The target was the beta-lactamase-inhibitor-like, PepSY-like protein from Bacteroidota.

Target sequence: MKNKTLPLLAIVILAACTEKKQGTTPPEKTVEAFKTLHPKAVIEKWNDEPPIWEAKYSEGSEKGAVSFDQKNDVTETELVLSENALPNLEAIKGYITANYPKERILRCEKIVKTAGDTTYEIQITGKELIFDTAGNFIAEEPD

Starting minibinder sequence: QSLVEEAAEEVRAILEALRRIDPEAYEELRRDFLNIMRNRKASPRRKRRILEALADYIEDLLA

Co-folded model of the target and the binder:
Amino acid sequence: MKNKTLPLLAIVILAACTEKKQGTTPPEKTVEAFKTLHPKAVIEKWNDEPPIWEAKYSEGSEKGAVSFDQKNDVTETELVLSENALPNLEAIKGYITANYPKERILRCEKIVKTAGDTTYEIQITGKELIFDTAGNFIAEEPD
Amino acid sequence: QSLVEEAAEEVRAILEALRRIDPEAYEELRRDFLNIMRNRKASPRRKRRILEALADYIEDLLA
Repeated sequence: MKNKTLPLLAIVILAACTEKKQGTTPPEKTVEAFKTLHPKAVIEKWNDEPPIWEAKYSEGSEKGAVSFDQKNDVTETELVLSENALPNLEAIKGYITANYPKERILRCEKIVKTAGDTTYEIQITGKELIFDTAGNFIAEEPD
Repeated sequence: QSLVEEAAEEVRAILEALRRIDPEAYEELRRDFLNIMRNRKASPRRKRRILEALADYIEDLLA
């Protein structure tokens, strides 16, 4: 299979999608729960992180994730945002500039937890920074 | 295969694609990738999320 001159991104993506099922297949009811919420989304990957299953998806230009517990109830949703869509951008950018002036922002996300707070998570190289909806810094590298 | 290893394979593949197009960015981002993989303080979930974000970032550079 070697592919040399392919439109690599398109073929690699399709091949990657068809090969990511060894030992990471979610329960059928979990897939059904996701499709009920997002009937037109493309499931890009399932992450098995016990006790949850996380579906990473795309729908048009939207990219996000939905996490399910063992009862197939949503515990968390994630939505990828452009920097300009962050609430209180000046406060968030000010914190990052002051504390991490040379770090590159890799991804911004809105995180909604069913039993918790909504937060904004900014991935920089090597760290994840968490802000509340007012733009206040909460934490870094949460586990 | 662990979720960290799956994400790492994705980063390696997309870095290879970047290498021909932007060698300077490739060298910087390859170094970042190696630092992520060598970090013993990060949990597996933390590493997976960083690696996925790095892959997404590189994909956007290639688009």

All structures and binding changes described here were predicted by computation, and none was measured.

## Mutant 1

Binder arginine 45, which lay against target Glu49 and formed a salt bridge with it from helix 3, was mutated to lysine. Computed binding went down sharply, and the starting design remained the parent sequence. No reliable binding mode emerged, suggesting that charge alone could not replace arginine's reach and hydrogen-bonding geometry.

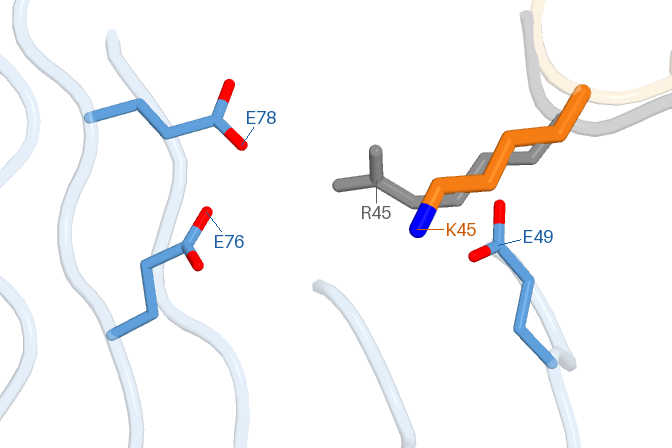
Arginine 45 to lysine, with the old side chain in gray, the new one in orange, and target Glu49, Glu76 and Glu78 in blue. Each close-up shows one of several predicted models, with close polar atoms joined by dashes; the text counts only contacts that most of the models share.

## Mutant 2

Tyrosine 57 to alanine removed a helix 3 ring that rested on target Arg104 and Leu106. The mutant was inferior by the score and was dropped. Its placement was uncertain, probably because a methyl group could not cover the same surface.

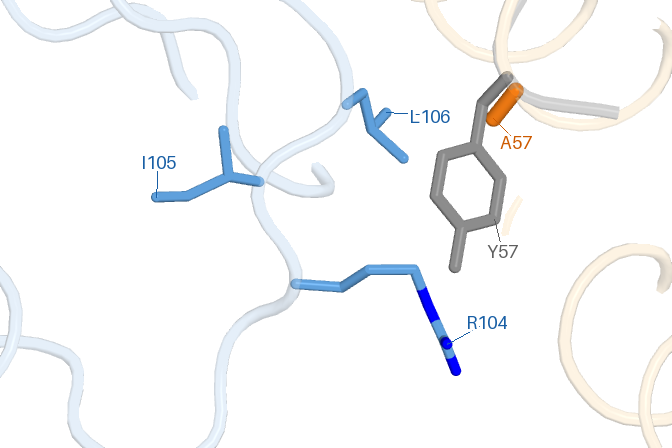
Tyrosine 57 to alanine, overlaid on the parent's pose beside target Arg104, Ile105 and Leu106.

## Mutant 3

In helix 3, aspartate 56 to lysine reversed a charge that paired with target Arg107. The mutation was predicted to be very harmful and was rejected. The complex was poorly defined, plausibly because attraction to Arg107 had become repulsion.

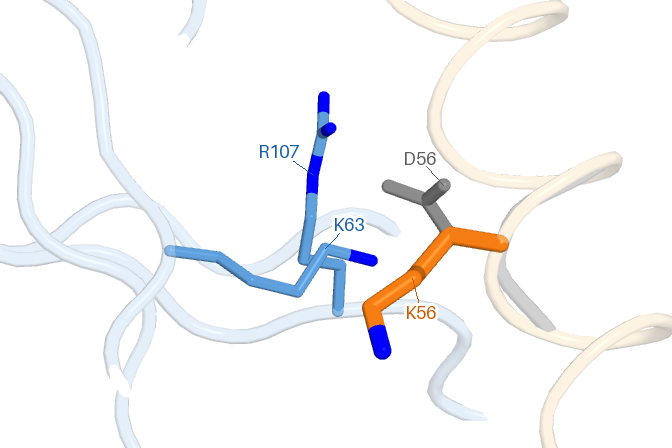
Aspartate 56 to lysine, overlaid on the parent's pose beside target Lys63 and Arg107.

## Mutant 4

Tyrosine 57 to glutamine put a flexible polar side chain where the ring met target Arg104 and Leu106. It was expected to reduce affinity, so tyrosine stayed. As with alanine, docking was uncertain, pointing to a need for the broad aromatic surface.

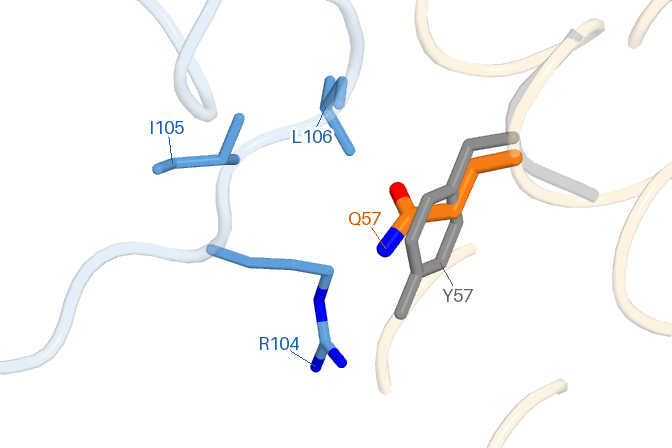
Tyrosine 57 to glutamine, overlaid on the parent's pose near target Arg104, Ile105 and Leu106.

## Mutant 5

Glutamate 52 in helix 3 was mutated to histidine. The glutamate had a salt bridge to target Lys56 and a hydrogen bond to Asn47, though it lay near the like-charged Glu54. Computed binding fell steeply, and the mutant was discarded. No dependable pose was found, suggesting that the acid's favorable contacts outweighed that repulsion.

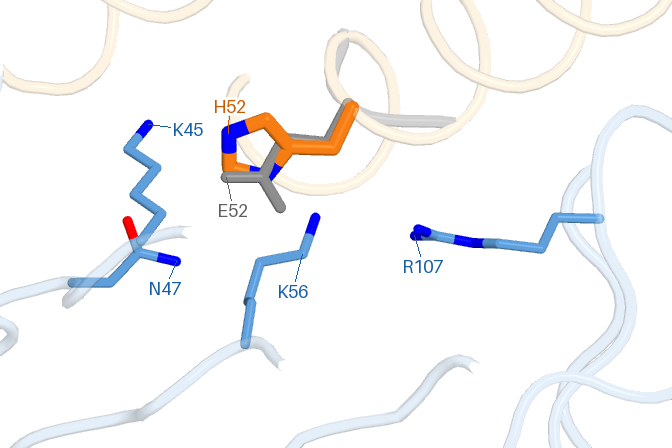
Glutamate 52 to histidine, overlaid on the parent's pose among target Lys45, Asn47, Lys56 and Arg107.

## Mutant 6

Serine 43 to arginine enlarged a binder loop residue that hydrogen-bonded to target Asp143. Predicted to be harmful, it was not kept. Although arginine can pair with aspartate, the binder could not be placed reliably, so this loop may have suited a short side chain.

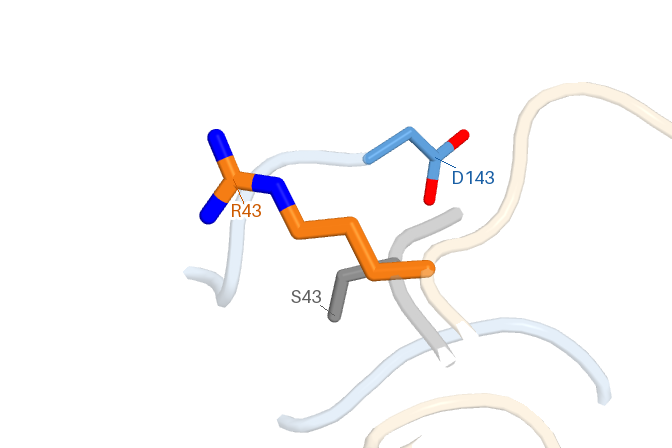
Serine 43 to arginine, with target Asp143.

## Mutant 7

Arginine 49 to tyrosine replaced a helix 3 residue that lay near target Arg107 and formed salt bridges with Glu78, Glu109, Glu121 and Glu128. The mutant scored as inferior and was set aside. Its binding mode was unresolved, probably because a neutral ring could not balance the acidic cluster.

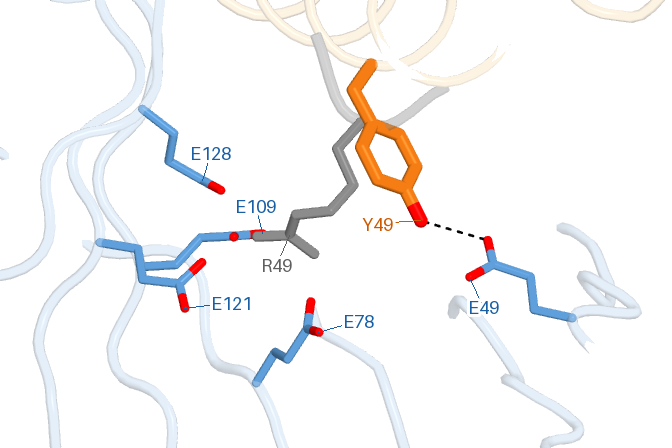
Arginine 49 to tyrosine, among target Glu49, Glu78, Glu109, Glu121 and Glu128.

## Mutant 8

Arginine 48 in helix 3, which touched target Asn47 and paired with Glu49 and Glu54, was mutated to phenylalanine. Computed binding was essentially unchanged, and the parent sequence was retained.

Phe48 made no lasting contact, and binder Leu3 and Glu6 lost theirs, while binder Arg49 gained a salt bridge to target Glu141. The Arg48 bridges thus appeared dispensable, or their loss was offset.

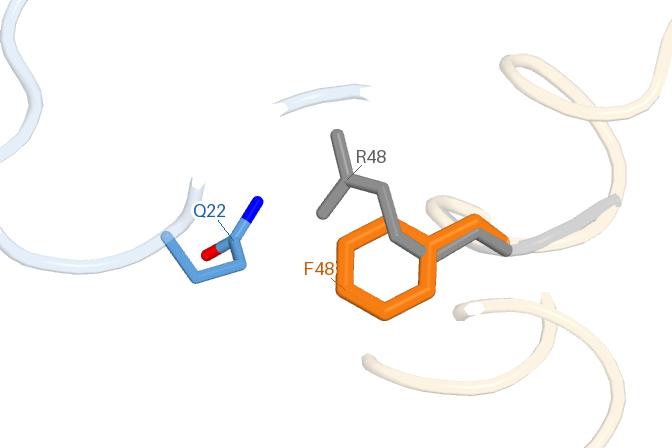
Arginine 48 to phenylalanine, with the parent binder overlaid on the new pose and target Gln22 drawn.

## Mutant 9

Arginine 46 to leucine altered a helix 3 residue that formed a salt bridge with target Glu128 and also touched Lys127, Glu141 and Asp143. The mutant was superior by the score and became the parent sequence.

Leu46 only grazed target Gly126, Lys127 and Glu128, while binder Ile50 gained contact with target Thr125. A shorter, neutral side chain may have let the helix settle against this target loop.

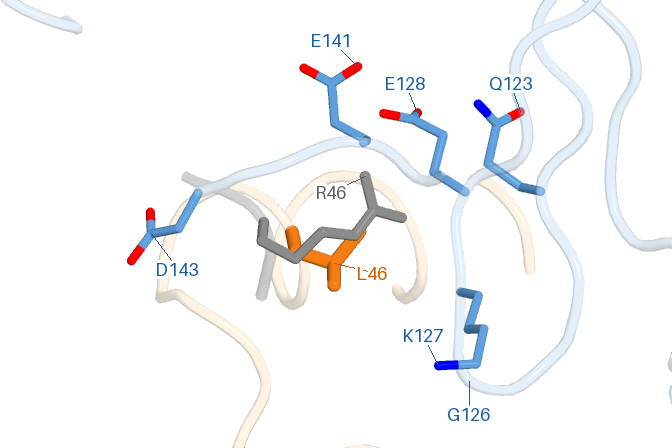
Arginine 46 to leucine, near target Gly126, Lys127, Glu128, Glu141 and Asp143.

## Mutant 10

Alanine 63 to aspartate added charge to the binder's last residue, which touched target Lys4 in the new parent sequence. Computed binding went down, and alanine was kept. Asp63 found no steady partner, and binder Glu52 lost its hydrogen bond to target Asn47. The cause of that distant change was unclear.

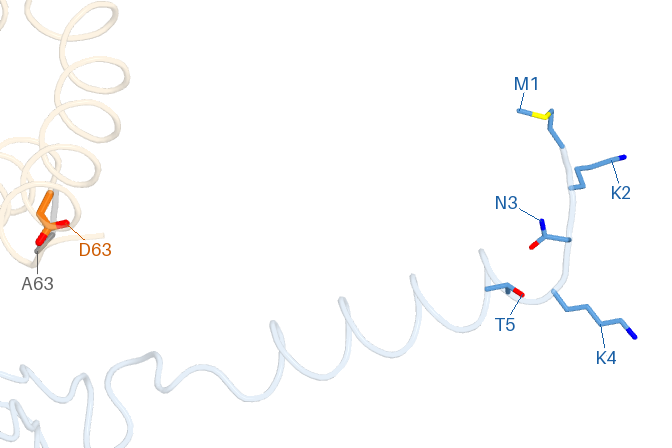
Alanine 63 to aspartate, beside target Met1 through Thr5.

## Mutant 11

Alanine 63 to threonine placed a neutral polar residue at the same contact with target Lys4. It was predicted to be harmless but offered no gain and was not adopted. Thr63 also lacked a lasting contact, so losing Lys4 alone probably did not explain the aspartate result.

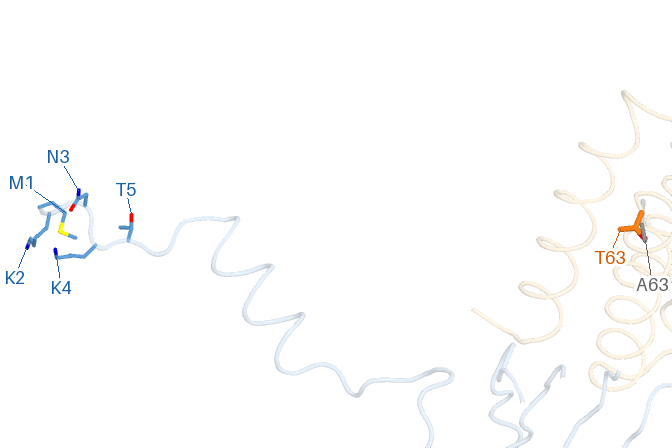
Alanine 63 to threonine, beside target Met1 through Thr5.

## Mutant 12

Isoleucine 14 to alanine trimmed a helix 1 side chain that lay against target Leu6. Computed binding went up markedly, and the mutation joined Leu46 in the parent sequence.

Ala14 did not steadily touch the target. Elsewhere, binder Asn39 gained a hydrogen bond to the target's Gly126 backbone and binder Lys41 met target Pro142, while losses included a hydrogen bond from binder Tyr57 to target Arg104. The benefit may have been indirect, through helix stability or packing, but the contacts did not explain its size.

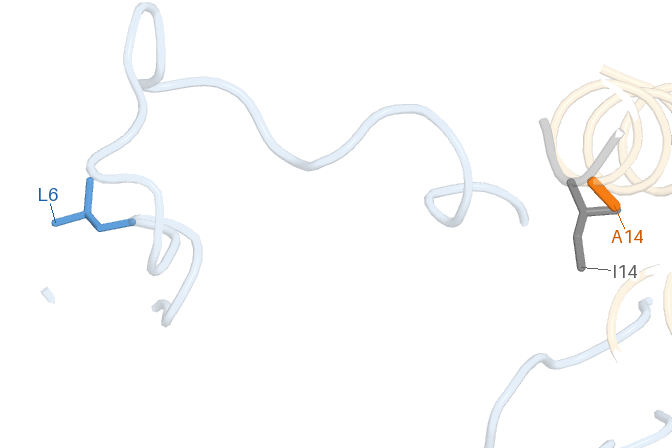
Isoleucine 14 to alanine, with target Leu6.

## Mutant 13

Glutamate 52 to asparagine shortened and neutralized a residue that now bridged target Lys45 and Lys56 and hydrogen-bonded to Asn47. The mutation was expected to reduce affinity greatly and was rejected. As with histidine, the pose was uncertain, suggesting that hydrogen-bonding ability could not substitute for negative charge.

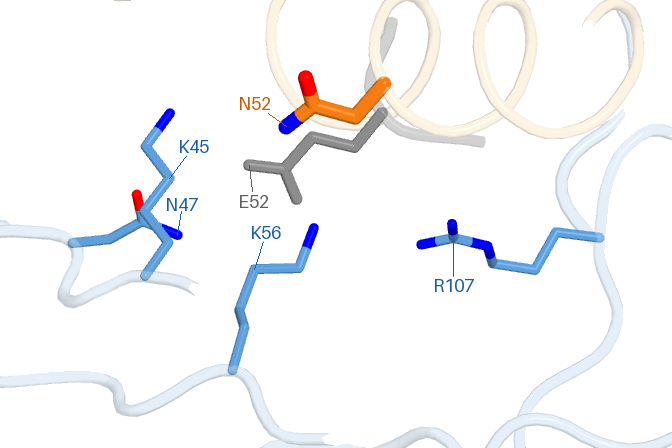
Glutamate 52 to asparagine, among target Lys45, Asn47, Lys56 and Arg107.

## Mutant 14

Lysine 41, a binder loop residue resting on target Pro142, was mutated to tryptophan. The mutant was inferior by the score and was not pursued. Trp41 held no stable contact, and binder Asn39 and Ala53 lost target Gly126 and Leu106, respectively. The bulky ring may have disturbed the loop's fit.

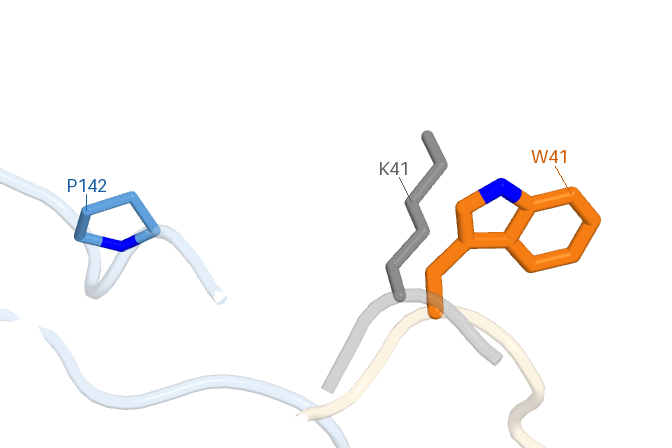
Lysine 41 to tryptophan, with target Pro142.

## Mutant 15

In helix 2, aspartate 32 to asparagine neutralized a residue that paired with target Arg104 and touched Thr125. Computed binding dropped substantially, leaving the parent sequence unchanged. No well-defined complex was obtained. Since the two side chains are similar in size, the lost charge was the likely cause.

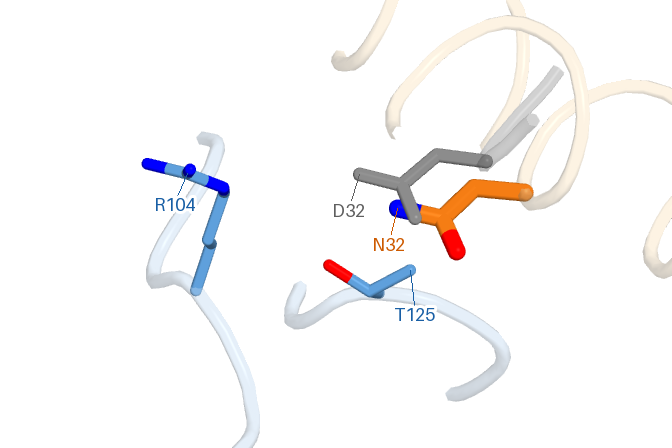
Aspartate 32 to asparagine, with target Arg104 and Thr125.

## Mutant 16

Glutamate 52 to arginine reversed the charge that engaged target Lys45 and Lys56. Far inferior by the score, the mutant was discarded. Arg52 formed a salt bridge with target Glu49 but sat near the positive Lys45. The binder shifted, and its Leu3 and Glu6 lost packing contacts. Together with histidine and asparagine, this implied that the site favored an acid.

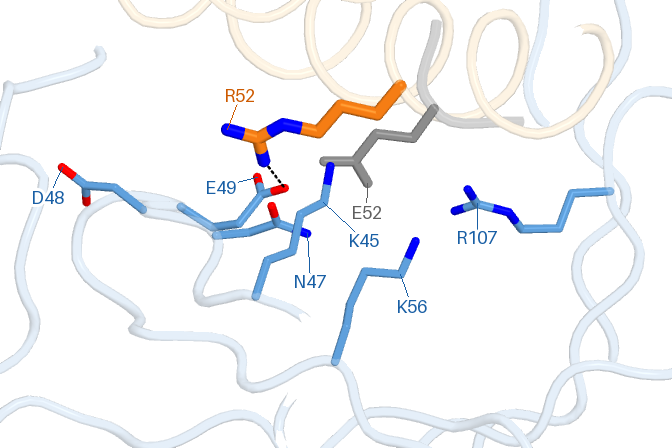
Glutamate 52 to arginine, near target Lys45, Asn47, Glu49 and Lys56.

## Mutant 17

Asparagine 35 to arginine lengthened a helix 2 residue that had no lasting contact with the target. The mutation was predicted to be helpful and entered the parent sequence. Arg35 formed a salt bridge with target Glu103 and lay against Thr125, although binder Ile50 lost contact with target Gly126. Arginine probably reached partners that were too distant for asparagine.

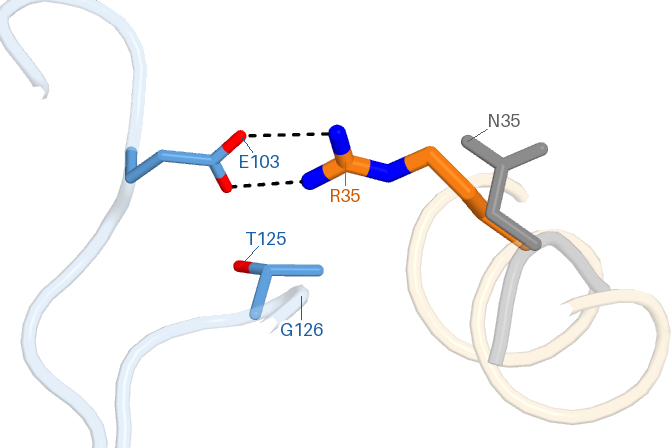
Asparagine 35 to arginine, with target Glu103, Thr125 and Gly126.

## Mutant 18

Aspartate 56, by now paired with both Lys63 and Arg107 of the target, was mutated to threonine. A large reduction in affinity was expected, and aspartate was retained. Thr56 merely brushed Lys63, while binder Ile50 regained target Gly126. Since both neutral and positive replacements fared badly, the negative charge appeared important.

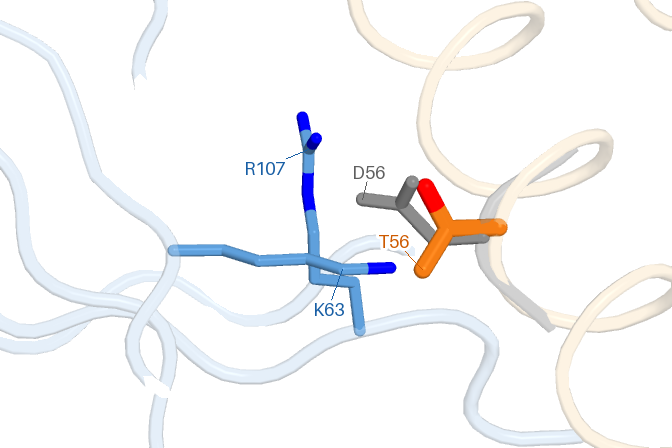
Aspartate 56 to threonine, with target Lys63 and Arg107.

## Final design and target preferences

The best design was mutant 17, which combined isoleucine 14 to alanine, asparagine 35 to arginine and arginine 46 to leucine. It was far superior to the start by the score, and its interface was predicted with confidence.

Final sequence: QSLVEEAAEEVRAALEALRRIDPEAYEELRRDFLRIMRNRKASPRLKRRILEALADYIEDLLA

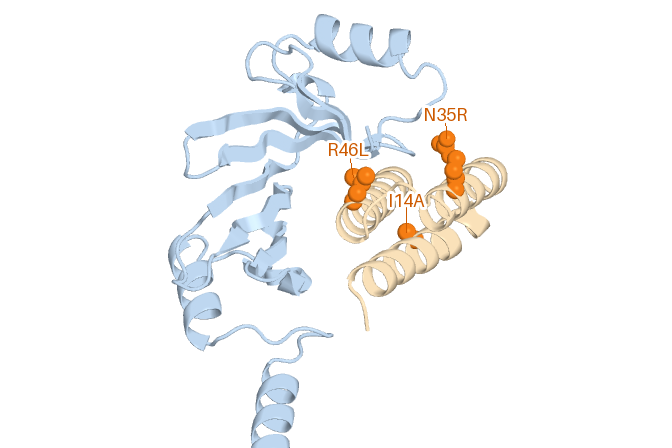
The final complex, with the target in pale blue, the binder in pale orange and the mutated side chains as orange spheres.

The predictions favored an interface carried by helix 3 and supported by helix 2, with charges matched to each target patch. Acids were preferred at binder position 32, facing target Arg104; at 52, facing Lys45 and Lys56; and at 56, facing Lys63 and Arg107. Arginine suited binder position 45, beside target Glu49; position 49, in the glutamate cluster; and position 35, near Glu103. Binder Arg48 was replaceable despite its salt bridges.

Among uncharged binder residues, the predictions favored tyrosine at 57 over target Arg104 and Leu106, leucine at 46, alanine at 14 and serine at 43. They disfavored neutralizing or reversing the key acids, substituting lysine at 45, removing the ring at 57, adding bulk at loop positions 41 and 43, and ending the binder with aspartate.